The target is NAD(P)H-quinone oxidoreductase subunit M from Acaryochloris marina.

Target sequence: MLLKSTTRHIHIYTAEVENNELIPSESVLTLDVDPDNELVWSEDALQRVYAKFDELVETYSGEDLTDYNLRRIGSDLEHYVRSLLQKGIVGYNLSSRVRNFSMGLPQVIASESK

Starting minibinder: GAVRIRAFRIGRTLILQIETDEEEYSEEEIDEIFERALRVAREEAGGDEELFRYYLELVRNAREEFREYYLQ

In silico complex, binder last:
């Protein structure tokens, strides 16, 4: 057994600066790589996933990091994790939480809205 | 567990990234994570106080979301 069961979440919090005002985003990308079951990450597999995420952020960030690009990053990362599973590098039961990637439109959080 | 924290900017978007490997975190552990996040954000701001103020707001909002995720 080259893999061990472990829980992995990548939490992404964003905010945009517009008109000298921070516009907090409610956009959260959480990749729940926690197997419900017995499996599954070697350290090598974890490093591959983290490196792929960094690559995706750079790929989609040539301009502004939009809600569309964040959703694309989540989808592409899910596909990458699935490819590692198919190759036997990761034994992981992909949770529906990866498919439930939640992206809200950026919101202006004024003092009175708190 | 291993926790990795990054802060960076792409254009006008500030990003705080937190990678976790546990199912549960105590309130104390969450506080420690977010004290680290503030230090990472200050380092990323590189002495730019206005940028750091923006990071502060992002970190505060992220802490609330992170706590809600783990402490429900």

All structures and binding outcomes here are computed predictions rather than measurements.

## Trial 1: Y25F, Y54R

Y25F changes a binder loop and Y54R changes helix 2. The starting design cannot be placed reliably on the target, so neither tyrosine has assignable contacts. The predicted verdict on the pair is essentially unchanged binding. The placement remains uncertain, and the starting design stays as our reference, the best design so far.

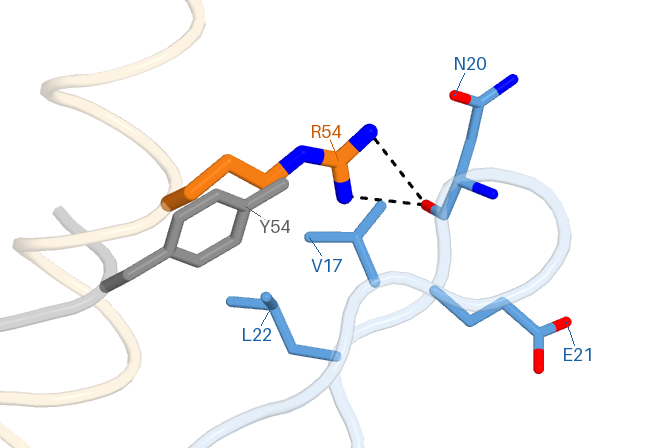
Y54R near target V17, N20 and L22, with the old side chain gray, the new one orange and target residues blue. In every panel, a dashed line is a polar contact in that particular model; the description keeps to bonds found in a majority of the models.

## Trial 2: E32R, N61F

E32R reverses a charge on helix 1 and N61F puts an aromatic ring on helix 2, again with no earlier contacts to go on. The bottom line is slightly improved predicted binding, and this becomes the reference.

The binder now has a defined pose, with strand 2 pairing along the target's backbone. F61 lies against target Y13, P24 and S25, while R32 finds no steady partner. A phenyl ring suits a tyrosine and proline surface, so F61 is the likelier contributor, though it is not tested alone.

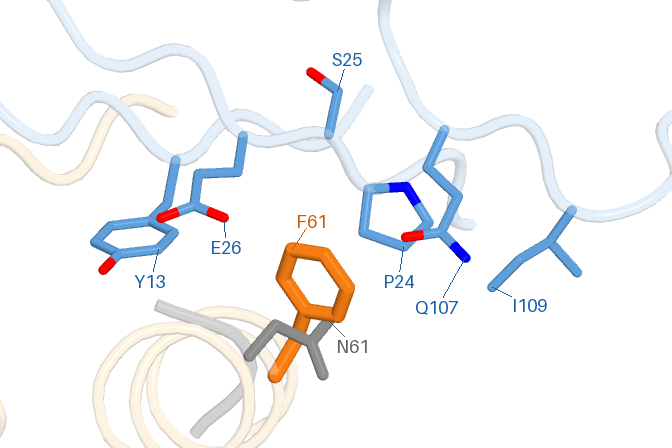
N61F with target Y13, P24, S25 and E26.

## Trial 3: R6Y, I10R, I18L, T20W

On strand 1, R6Y replaces a salt bridge partner of target D54, and I10R a side chain resting on target V57, S61 and L65. On strand 2, I18L and T20W alter residues whose backbones bond to target H11 and H9. Our model estimates that the set leaves binding about the same, so the reference stands.

Y6 only grazes target E58, R10 hydrogen-bonds to the backbone of target E58 and S61, and W20 leans on target H11. Binder positions 18 and 20 keep their backbone bonds, which need no particular side chain. Gains and losses may simply cancel.

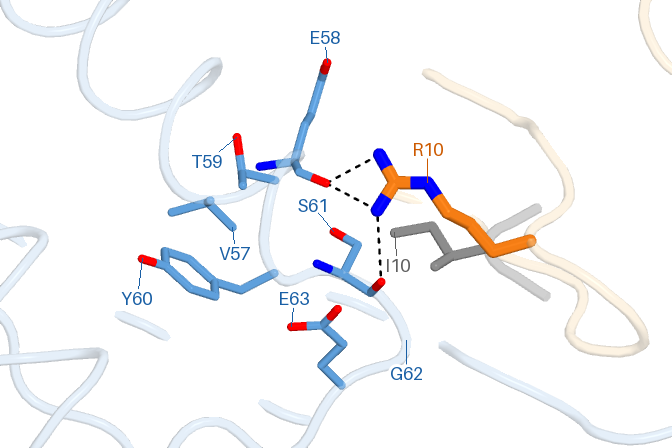
I10R beside the target stretch from V57 to E63.

## Trial 4: Y54R, Y69L

Y54R and Y69L remove tyrosines from helix 2. Y54 touches target V17 and hydrogen-bonds to target N20; Y69 hydrogen-bonds to target H9 and also covers target H11 and V28. With these mutations, predicted binding comes out weaker than for the reference, and the pose becomes uncertain. Losing aromatic packing at distant points on the helix could loosen it, but either mutation might be responsible.

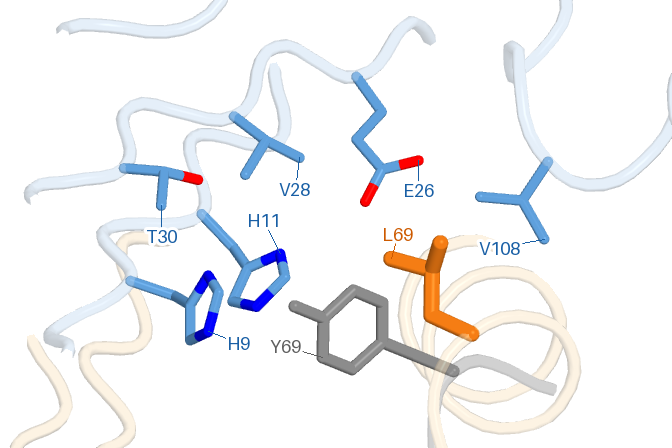
Y69L with target H9, H11 and V28.

## Trial 5: D21A, E57F

D21A removes a loop carboxylate that forms a salt bridge with target R8, and E57F replaces a helix 2 residue lying against target L22. Under this pair, modelled binding is worse. No reliable placement emerges. The lost charge pair is a plausible cause, although the bulky F57 may also fit poorly.

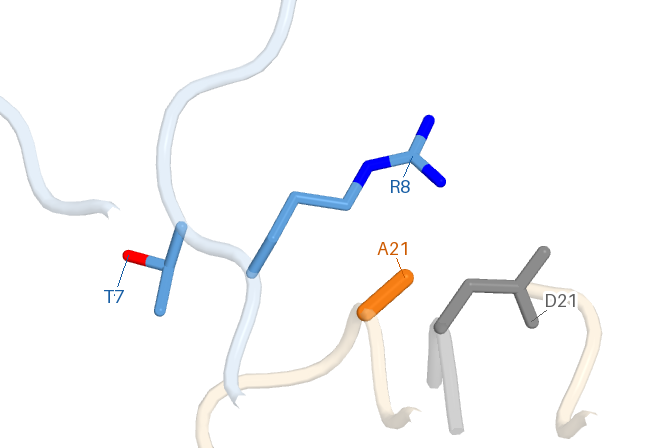
D21A beside target T7 and R8.

## Trial 6: R4V, Q17E, Y25F, F61W

R4V on strand 1 and Y25F in a loop alter residues with no steady target contact. Q17E charges a strand 2 residue touching target I10 and F53, and F61W enlarges the ring on target Y13, P24 and S25. The computed verdict is slightly reduced binding. The pose is too uncertain to explain why, though a carboxylate beside nonpolar residues and an oversized ring are both candidates.

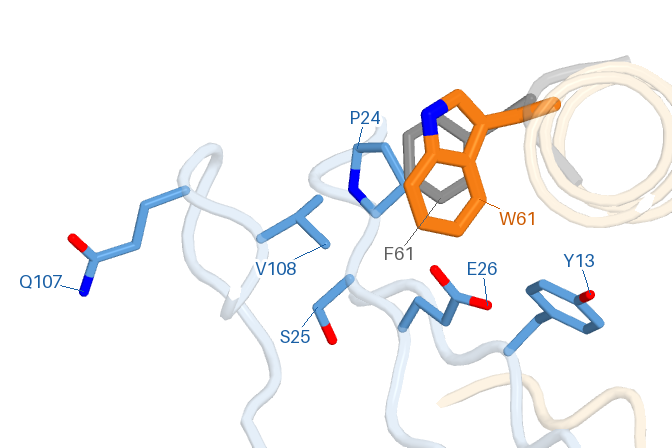
F61W with target Y13, P24 and S25.

## Trial 7: D21Y, E22Y, Y54M, A62R

D21Y and E22Y replace loop acids, the first paired with target R8 and the second just brushing target H9. On helix 2, Y54M changes the contact with target V17 and N20, and A62R the contact with target Y13. The bottom line from the prediction is poorer binding. The binder loses its defined pose, perhaps because the salt bridge is gone again or because arginine crowds the space that alanine occupied.

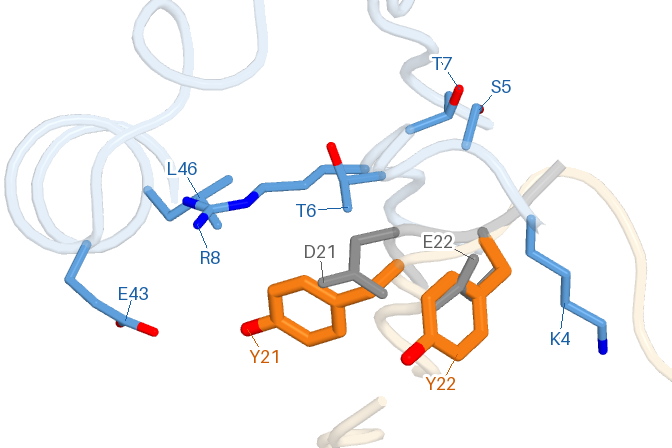
D21Y and E22Y near target K4, R8 and E43, with the old binder laid onto the new pose.

## Trial 8: E65K

The reference is still the trial 2 design, where E65 on helix 2 sits close to another acid, target E26. Our model estimates that E65K boosts binding, and it is carried forward.

K65 now rests against target E26. No salt bridge is seen there, so relief of like-charge repulsion is the simplest reading. Strand 1 also adjusts: binder R6 switches its salt bridge from target D54 to E58, and binder F8 reaches target S61.

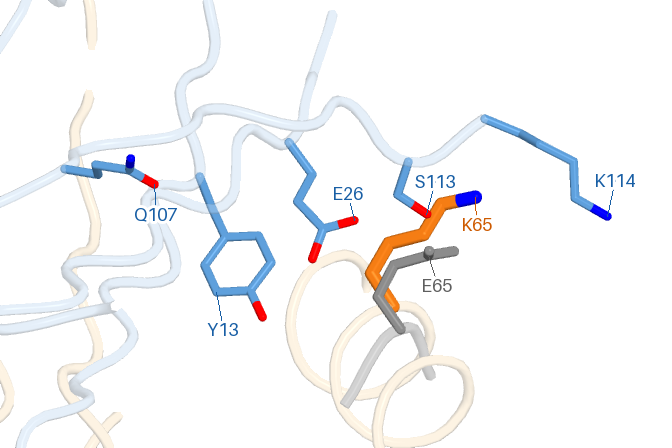
E65K with target Y13 and E26.

## Trial 9: F66Y

F66Y adds a hydroxyl to a helix 2 ring that sits on target H11. With it, binding is predicted to come out weaker than for the reference. Y66 keeps that contact, but binder I18 leaves target Y13, binder E19 loses its salt bridge to target R8, and strand 1 trades partners. The hydroxyl may shift how the binder sits; the local contacts alone do not explain the loss.

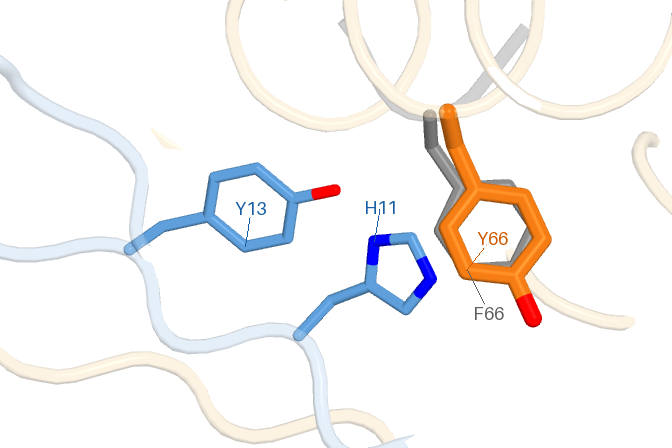
F66Y with target H11 and Y13.

## Trial 10: Y54R, K65R

Y54R and K65R put arginines on helix 2, where Y54 touches target V17, N20 and L22, and K65 touches target E26. Under these mutations, computed binding is worse. R54 stays on target V17 and L22 but lacks the hydrogen bond to N20, while R65 keeps target E26 and adds L105. A charge may be unwelcome on the valine and leucine patch, though the arginines' effects cannot be separated.

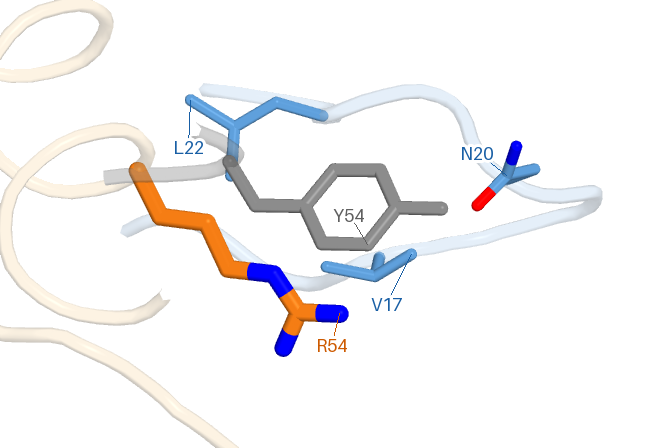
Y54R with target V17, N20 and L22.

## Trial 11: R4T, E19S, V40I, Y54M

R4T removes a salt bridge to target D54. E19S replaces a strand 2 glutamate that pairs with target R8 and touches I10, but also lies near that same D54. V40I changes a helix 1 residue with no steady target contact, and Y54M replaces the ring on target V17, N20 and L22. The predicted verdict is greatly improved binding, and all four enter the reference.

S19 hydrogen-bonds to target D54, T4 only skims target R8 and D54, and M54 rests on target L22. Binder D21 and L58 gain packing against target Y50 and T14, respectively. Exchanging repulsion for a hydrogen bond at position 19 is an attractive explanation, but no mutation is isolated. Y54M also appears in the losing trial 7, which shows how little a group's outcome says about each member.

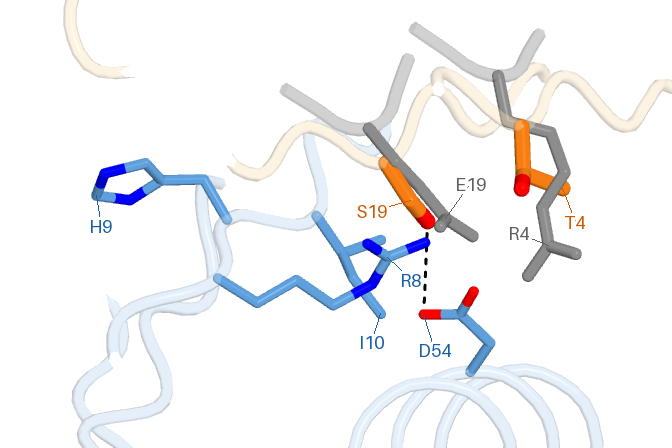
E19S and R4T with target R8, I10 and D54.

## Trial 12: E23D, K65L

E23D shortens a loop residue in glancing contact with target S5, T7 and H9, and K65L removes the positive charge beside target E26. The bottom line is far poorer predicted binding. D23 hydrogen-bonds to target H9, and L65 touches target Y13, E26 and R97, so added contacts are no guarantee of improvement. Leucine probably suits the acidic neighbor less well than lysine, although E23D may share the blame.

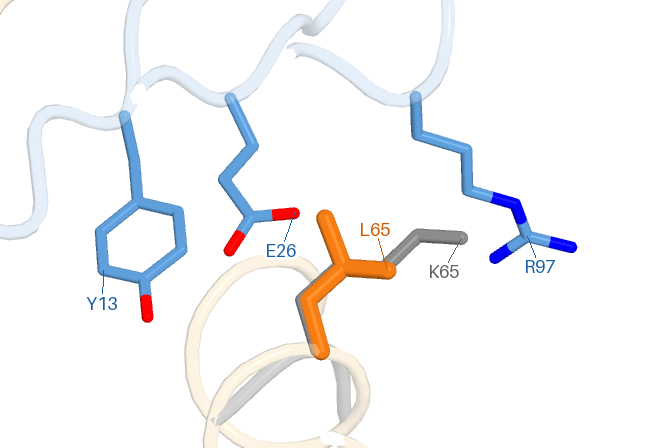
K65L with target Y13, E26 and R97, the old binder overlaid on the new pose.

## Trial 13: L16M, D21N, L58S, F61I

L16M on strand 2, and L58S and F61I on helix 2, all alter side chains gathered around target Y13. L58 also touches target T14 and A15, and F61 target P24 and S25. D21N neutralizes the partner of target R8. Our model estimates that the set sharply diminishes binding. No dependable pose remains, plausibly because the hydrophobic cluster and the salt bridge are disrupted together.

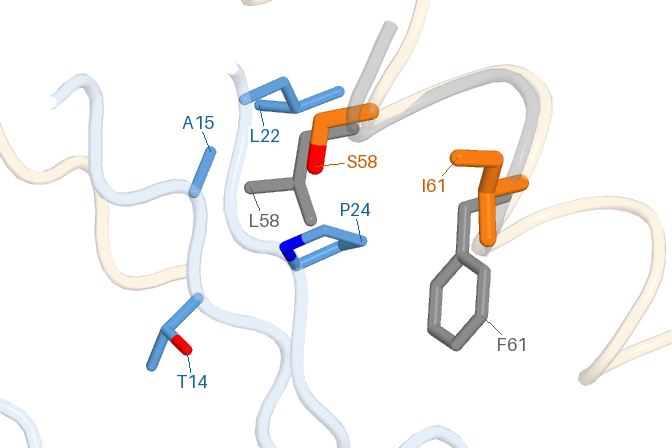
L58S and F61I with target T14, A15, L22 and P24, the old binder overlaid on the new pose.

## Trial 14: T20S

T20S removes a methyl group from a strand 2 residue whose backbone pairs with target H9. With it, modelled binding comes out probably weaker than for the reference, which is retained. The backbone bond survives, while binder D21 gains a salt bridge to target K4 but approaches the like-charged target E43. Threonine's greater preference for strands may account for any difference.

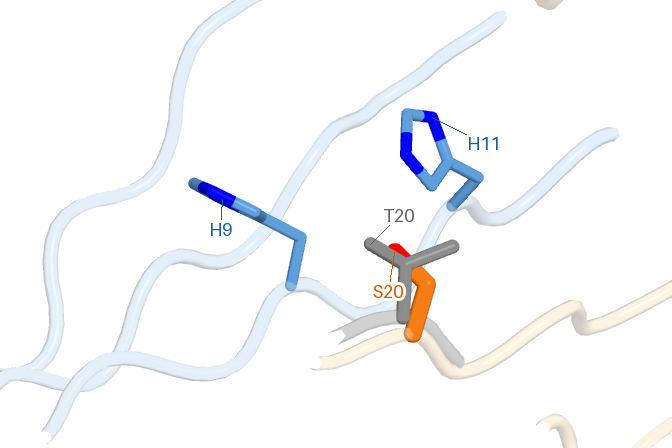
T20S with target H9 and H11.

## The resulting design

The best design overall comes from trial 11. It carries R4T, E19S, E32R, V40I, Y54M, N61F and E65K, and is predicted to bind far better than the start, with moderate confidence in its interface.

Final sequence: GAVTIRAFRIGRTLILQISTDEEEYSEEEIDRIFERALRIAREEAGGDEELFRMYLELVRFAREKFREYYLQ

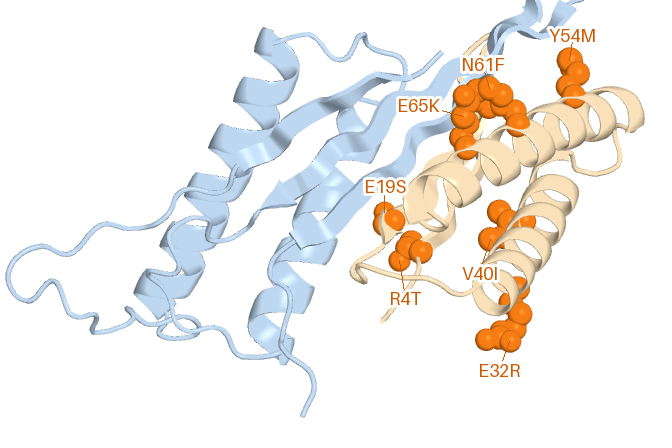
The final complex, with the target pale blue, the binder pale orange and side chains that differ from the start as orange spheres.

## What this target wants

The predictions favor a binder that extends the target's sheet, with the backbones of binder L14, L16, I18 and T20 pairing with target A15, Y13, H11 and H9. They also favor nonpolar side chains around target Y13: binder L16, I18, L58, F61 and the small A62. Binder aromatics F66, Y69 and Y70 cover target H11, and binder M54 and E57 rest on target L22.

Among polar positions, the preferred binder has lysine at 65 beside target E26, serine at 19 facing target D54, aspartate at 21 for target R8, and arginine at 6 for target E58.

Single mutations argue against glutamate at binder position 65, tyrosine at 66 and, tentatively, serine at 20. On the weaker evidence of grouped mutations, the predictions also discourage an acid at 19, arginine at 54, leucine at 65, losing D21, and trimming the large side chains at 58, 61 and 69.